# Minibinder variants against a ceramide-1-phosphate transfer protein-like target

The target is a ceramide-1-phosphate transfer protein-like protein from Watersipora subatra.

Target sequence, possibly a single domain: MTEQVQTNGAEPVDCEQTQKVFDLGSVHCCFEKACLETGEVHLANYCNAWRELNKFLNTLGTLFTFVTHDVAEKVDILETYLKSDPENYQTINSMLKFEVDNKITKTKKPSASRTLLRLHRALVYILTLFENLSAAKADAKVSSISREAYDATLSKHHTWIVRKACNLAMYSLPLRSVLLHRIDSEEGAEARIVTHLTNISSSARRVYDITEALYTQFKLHDLP

Starting binder: MSEEDDLKSMLKVLRIMFKGGLDGMSDEEIMEELEEFLKSEDLSPTIRRFIENLISEYEERQQ

Backbone model:
Amino acid sequence: MTEQVQTNGAEPVDCEQTQKVFDLGSVHCCFEKACLETGEVHLANYCNAWRELNKFLNTLGTLFTFVTHDVAEKVDILETYLKSDPENYQTINSMLKFEVDNKITKTKKPSASRTLLRLHRALVYILTLFENLSAAKADAKVSSISREAYDATLSKHHTWIVRKACNLAMYSLPLRSVLLHRIDSEEGAEARIVTHLTNISSSARRVYDITEALYTQFKLHDLP
Amino acid sequence: MSEEDDLKSMLKVLRIMFKGGLDGMSDEEIMEELEEFLKSEDLSPTIRRFIENLISEYEERQQ
Repeated sequence: MTEQVQTNGAEPVDCEQTQKVFDLGSVHCCFEKACLETGEVHLANYCNAWRELNKFLNTLGTLFTFVTHDVAEKVDILETYLKSDPENYQTINSMLKFEVDNKITKTKKPSASRTLLRLHRALVYILTLFENLSAAKADAKVSSISREAYDATLSKHHTWIVRKACNLAMYSLPLRSVLLHRIDSEEGAEARIVTHLTNISSSARRVYDITEALYTQFKLHDLP
Repeated sequence: MSEEDDLKSMLKVLRIMFKGGLDGMSDEEIMEELEEFLKSEDLSPTIRRFIENLISEYEERQQ
């Protein structure tokens, strides 16, 4: 007898089934469900989406483990806030309002607002990478695609030494065809992967745009 | 020193460099940690030279 958990609306969504190791469709599902009908972003589903996305980032190469470790730590922080104060941390919207109203966005213990801002900035890099990866030729270097995406989005938020670390990790990335084969080794894989990346880009961009507007509204883009 | 040992060392270096992202460490604090890491006798000449070049480049930028 198997047990399945289904959730609706604001409740956390588990987009990973027990018989799947990694599924790009799960990433899309989690981001899509993060956008509530109210126009708010559900924090638990946002975190679940990032954990599924992190599994994909692990396929990029061994040198990317410092990135995936950092993502996991940030998601842990957000989930800890949600667990200890579910009423105020249900959505990114309520989380930001609560922390602004209580003047805790800049506390020495990293706030959820500060923590999520860094994931938010990383998200647009990843979306840009997926868009460029989808459009590229089979023999394109993923390192070049990734560096272009990084320079356009995330690099402006990093110090010199952080940029050096990211550039070094990106240098180790394989050819596009090799990466796609790691993800899906069966015939027809490219079309399936490109469809998944396109779907993820669409759903995650919607989450990104809502979150970006919230950070602008609350004037939180300068958090340390 | 094996290629596996070099990879493990490089991952530690990358983690140190990235601490500015989560821990809010300054580039200077990160350089001090890298200098401390250099004191390890387990580093291959390749990894040692990489770290030394990184620190040297940082110091040139501070002028």

Every structure and every change in binding described here is a prediction, not a measurement.

## Contacts across the binder's helices

Here Phe18Leu and Phe50Gln are examined against the parent, the best design so far. Predicted binding is greatly diminished. In binder helix 1, Phe18 lies against the target's Phe66, Asp70 and Val162; leucine keeps Phe66 but trades the others for Ala165. In helix 3, Gln50 lets go of target Leu168. Other helix 1 contacts also disappear. Lost nonpolar coverage is a plausible cause, at either site or both.

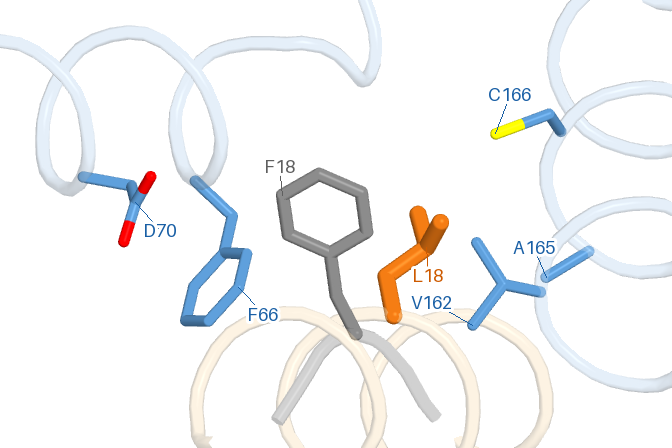
Phe18Leu near Phe66, Asp70, Val162 and Ala165, with the old side chain gray, the new one orange and target residues blue. Here and below, any dashes link polar atoms that lie close in one sampled model; a bond that most other predictions lack is treated as absent in the text.

The short version for Leu7Ala and Glu57Val: likely much worse binding in the model. Alanine, early in helix 1, no longer reaches target Thr62. Val57 in helix 3 still touches target Trp160 but cannot form glutamate's salt bridge to Lys164. This pair does not show which loss matters.

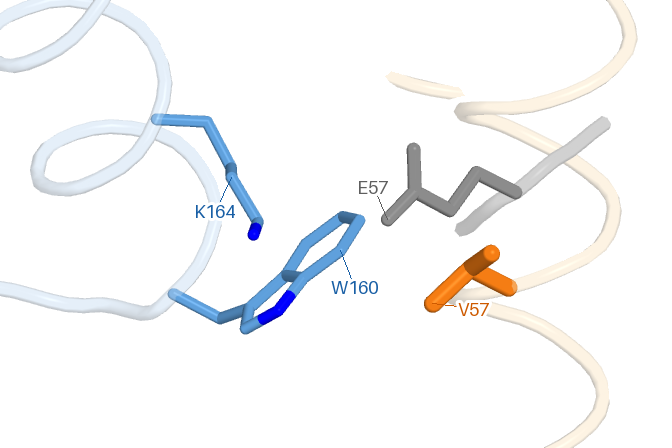
Glu57Val beside target Trp160 and Lys164.

For Leu22Tyr with Asp27Trp, the prediction is binding far weaker than the parent's. At the end of helix 1, residue 22 leaves target Lys74 for Arg118 and His158, with a backbone hydrogen bond to Arg118. In helix 2, Trp27 rests on target Thr159 and Ile161 without aspartate's hydrogen bond to Thr159, and binder Ile30 loses Ile161. The added bulk may disturb a close polar fit.

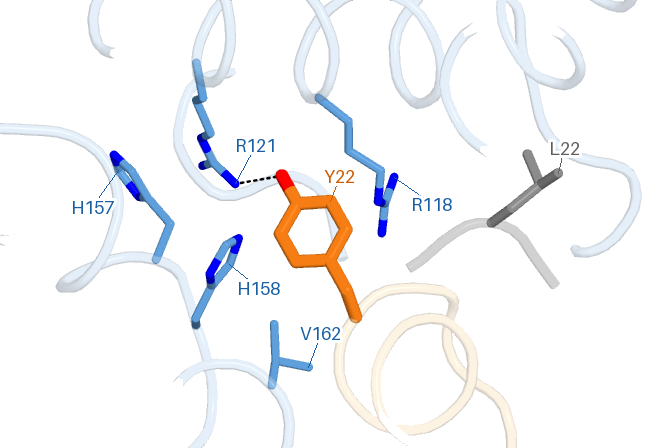
Leu22Tyr near target Arg118, His158 and Val162, with the old binder overlaid on the new pose.

## Helix 1 against Phe66 and Ala165

With Phe18Tyr and Tyr58Phe, the binder's predicted hold on the target is about the same. Tyr18 keeps the phenylalanine's contacts and adds target Cys166, while Phe58 in helix 3 still leans on target Trp160. Both rings survive, which probably explains the tolerance. The starting design remains the parent.

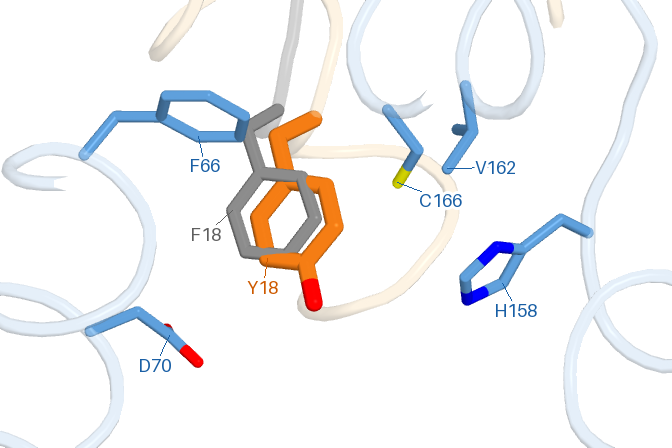
Phe18Tyr among target Phe66, Asp70, Val162 and Cys166.

Here Leu14Asp and Leu54Asn are examined. Computed binding falls sharply. Leu14, midway along helix 1, sits among the target's Leu63, Phe66, Ala165 and Leu168. Aspartate loses Leu63 and puts a charge in nonpolar surroundings, where shedding water should be costly. Asn54 in helix 3 exchanges packing on target Trp160 and Ile161 for a hydrogen bond to Lys164. Both edits may contribute.

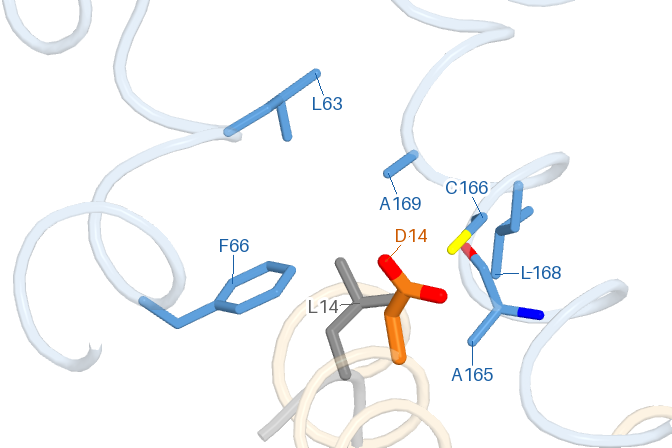
Leu14Asp among target Leu63, Phe66, Ala165 and Leu168.

The short version for Met17Phe and Gly21Gln, both in helix 1: much worse binding is expected. Phe17 retains target Ile161 and Ala165 but loses Lys164. Gln21 only grazes target Val162, and glycine's backbone hydrogen bond to Arg118 is gone. Farther back, the helix loses contacts with target Thr62 and Leu63 and gains Ala169 and Ser172, suggesting that the larger side chains shift its seating.

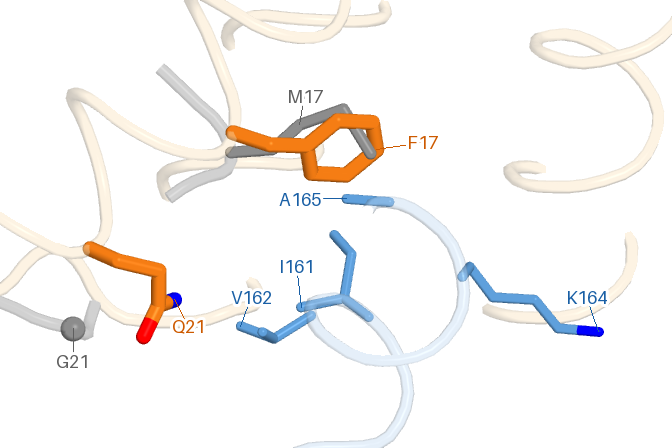
Met17Phe and Gly21Gln facing target Ile161, Val162, Lys164 and Ala165.

## The Trp160 patch and the end of helix 1

For Leu54Val with Glu57Gly, the prediction is weaker binding than the parent's. Both shortened residues now only brush target Trp160, Val54 scarcely reaches Ile161, and the salt bridge to Lys164 disappears. Thinner packing is a likely cause, and glycine may also make helix 3 less stable.

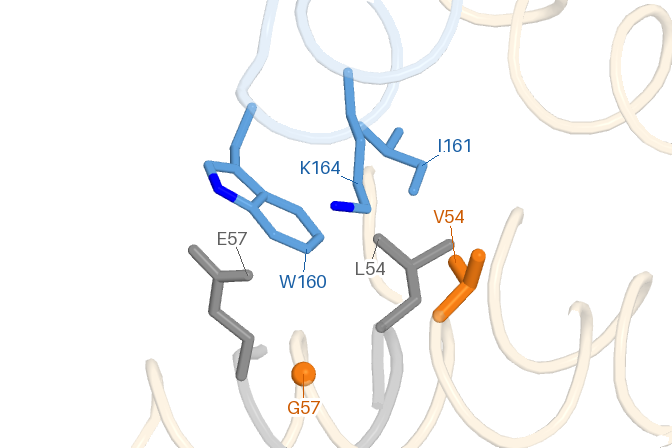
Leu54Val and Glu57Gly opposite target Trp160, Ile161 and Lys164.

With Leu22Met and Arg61Ser, the modelled hold is essentially unchanged. Met22 settles on target Val162 instead of Lys74. Ser61, late in helix 3, gives up target Trp160 but also removes a positive charge near the target's Arg163. Binder Arg15 gains a salt bridge to target Glu73. These changes may be minor or may cancel, and neither edit is kept.

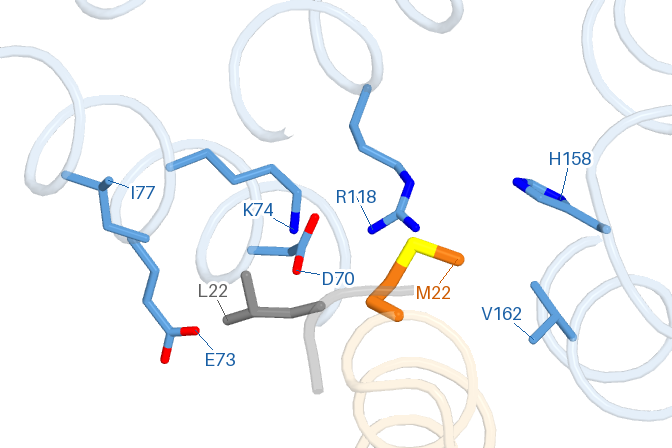
Leu22Met near target Lys74, Arg118 and Val162.

Here Leu11Val and Phe18Tyr are examined. Predicted binding is largely unaffected. Val11 in helix 1 reaches the same target residues as leucine, Thr62 and Leu63, so a smaller branched side chain seems sufficient. Tyr18 again adds target Cys166 without an evident benefit. The parent stays as it is.

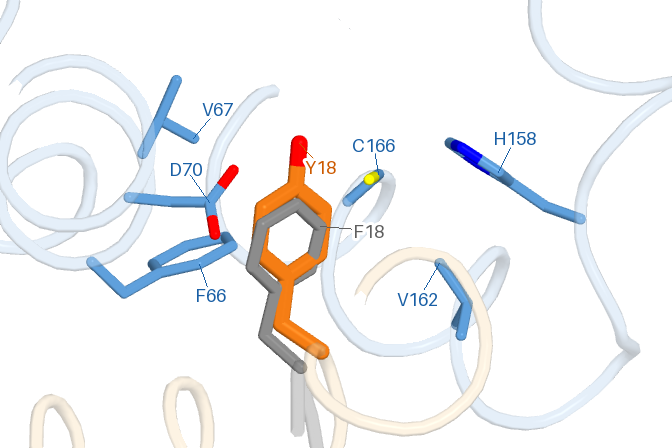
Phe18Tyr beside target Phe66, Asp70, Val162 and Cys166.

The short version for Phe18Tyr and Leu22Glu: likely better binding in the model. Where Leu22 only rests against target Lys74, glutamate forms a salt bridge, and its backbone hydrogen-bonds to target Arg114. It does come close to the like-charged Asp70. Binder Lys19 also pairs with target Glu73, while Arg15 leaves target His69. Tyr18 makes the same contacts as in the earlier neutral variants, so Glu22 is the likelier source of the gain, although it is not tested alone. Both edits enter the new parent.

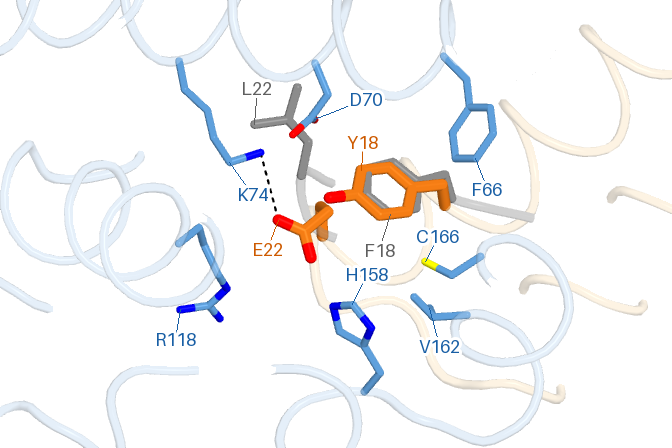
Phe18Tyr and Leu22Glu near target Phe66, Asp70, Lys74 and Cys166.

## Helix 3 beside Trp160 and Lys164

For Leu54Tyr with Glu57Asp, computed binding is weaker than the new parent's. Leu54 touches target Trp160, Ile161 and Lys164, whereas tyrosine keeps only Lys164. The shorter Asp57 stays on Trp160 but loses the salt bridge despite keeping its charge. Leucine's shape may suit this patch better than a large ring, though the two edits are not separated.

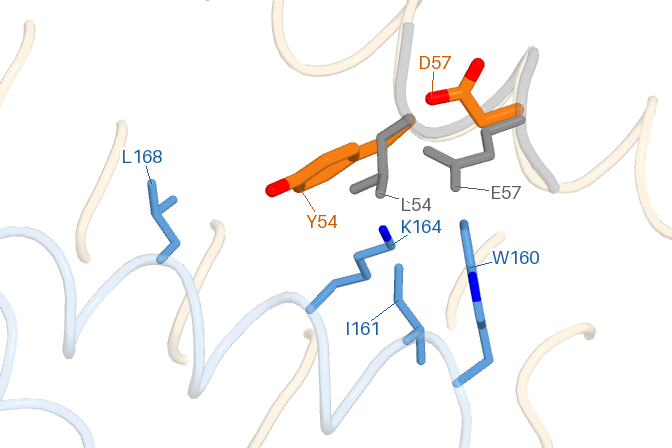
Leu54Tyr and Glu57Asp near target Trp160, Ile161 and Lys164.

With Glu57Gln and Arg61Phe, the expected hold barely changes. Gln57 replaces the salt bridge to target Lys164 with a hydrogen bond, and both new side chains still lie against Trp160. Neither charge appears essential when that packing is preserved. The parent is retained.

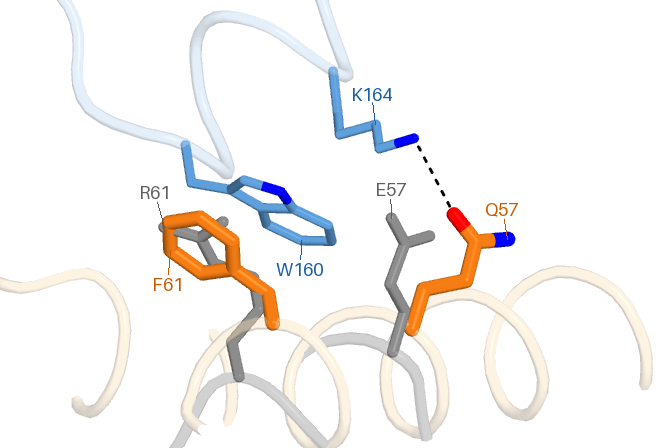
Glu57Gln and Arg61Phe beside target Trp160 and Lys164.

Here Leu7Ile and Glu57Val are examined. Predicted binding stays close to the parent's, and neither edit is adopted. Leu7 touches target Thr62 and Leu63 in this parent, while isoleucine only skims Thr62. Val57 keeps target Trp160 without the salt bridge, and binder Arg15 regains target His69. The bridge therefore looks dispensable. That points toward Leu7Ala in the earlier large drop, although the parent has since changed.

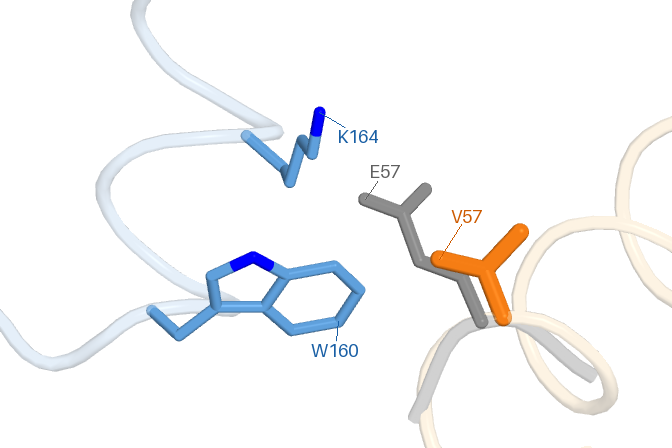
Glu57Val next to target Trp160 and Lys164.

## Helix 2 at Thr159 and Ile161

The short version for Asp27Ser and Arg61Asp: worse binding is predicted. Ser27 loses the hydrogen bond to Thr159, a target loop residue, and makes only glancing contact there. Asp61 comes off target Trp160, while binder Met31 picks it up. Ser61 loses the same contact in a neutral variant, so position 27 is the stronger suspect, though the new charge at 61 could matter.

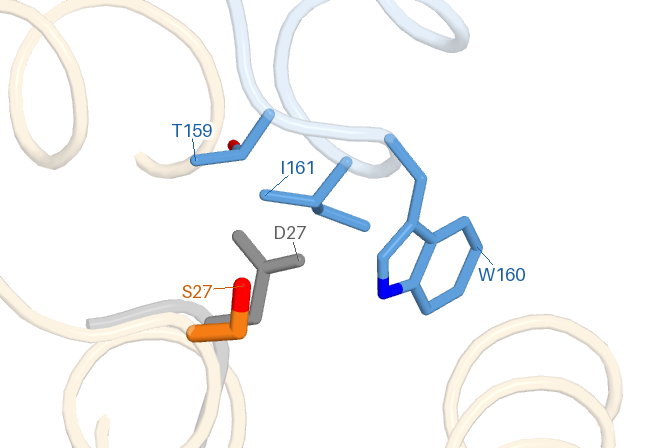
Asp27Ser facing target Thr159, Trp160 and Ile161.

For Asp27Tyr with Arg61Ala, modelled binding is far weaker than the parent's. Tyr27 covers target Thr159, Trp160 and Ile161 but lacks the hydrogen bond. Ala61 loses Trp160, and binder Met31 loses Ile161. A new salt bridge between binder Glu22 and target Arg118 does not make up the difference. As with Trp27, a ring seems a poor substitute for a small hydrogen-bond acceptor.

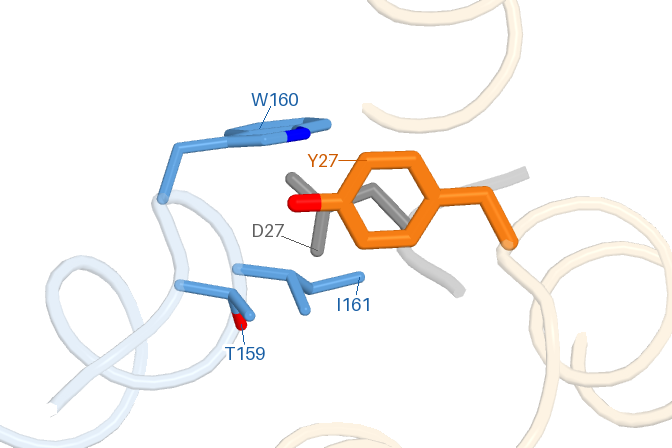
Asp27Tyr against target Thr159, Trp160 and Ile161.

With Leu11Val and Met31Ala, the predicted hold tightens. Val11 preserves the contacts with target Thr62 and Leu63, while Ala31 in helix 2 all but withdraws from Ile161. The contacts do not explain the gain. Val11 appears earlier in a neutral variant, which hints at Ala31, but neither edit is isolated. Both are carried forward.

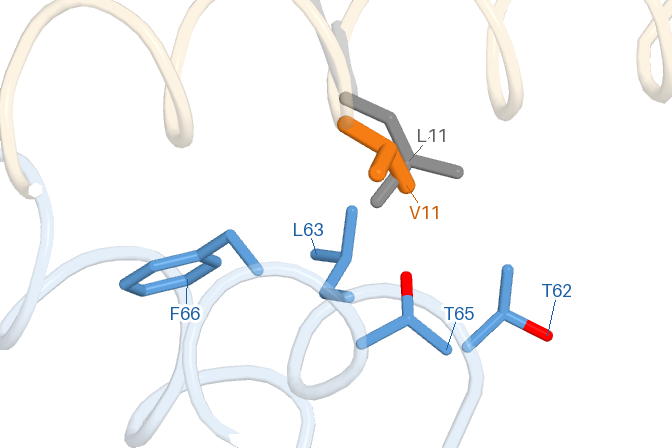
Leu11Val near target Thr62, Leu63 and Phe66.

## The whole interface

The best design carries Leu11Val, Phe18Tyr, Leu22Glu and Met31Ala. It is predicted to bind far better than the start, and its interface is modelled with confidence.

Final binder: MSEEDDLKSMVKVLRIMYKGGEDGMSDEEIAEELEEFLKSEDLSPTIRRFIENLISEYEERQQ

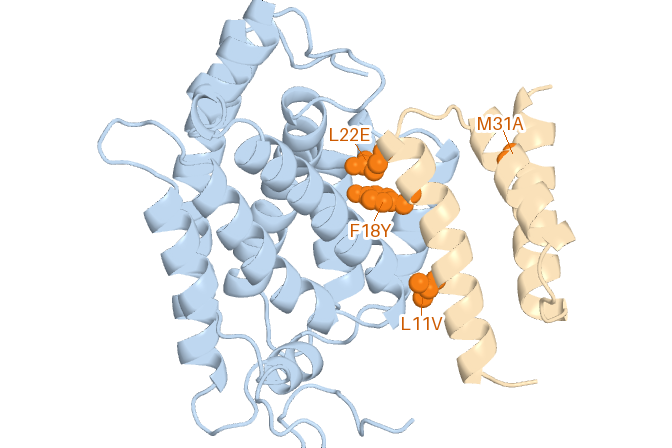
The final complex, with the target pale blue, the binder pale orange and side chains that differ from the start shown as orange spheres.

Because the edits come in pairs, preferences at single positions are inferences. The predictions favor a nonpolar face on binder helix 1, set against the target's Thr62, Leu63, Phe66, Ala165 and Leu168. That means leucine or isoleucine at 7, valine or leucine at 11, leucine at 14, methionine at 17 and phenylalanine or tyrosine at 18. At the helix's end they favor Gly21 and a glutamate at 22 that can reach target Lys74, with binder Arg15 and Lys19 pairing with target Glu73.

Around the target's Thr159, Trp160 and Ile161, they favor binder Asp27 and Leu54, since every variant replacing either fares worse. Asp27 hydrogen-bonds to Thr159 and, in the final model, to the backbone of Trp160 and Ile161, which suits a carboxylate at the start of a target helix. Binder Phe50 covers target Leu168, and either ring tried at 58 fits against Trp160. Alanine suffices at 31, position 61 looks permissive, and 57 accepts glutamate, glutamine or valine.

The predictions argue against charged or polar side chains at binder positions 14, 50 and 54, against trimming 7 to alanine or 18 to leucine, and against added bulk at 17, 21, 27 and 54.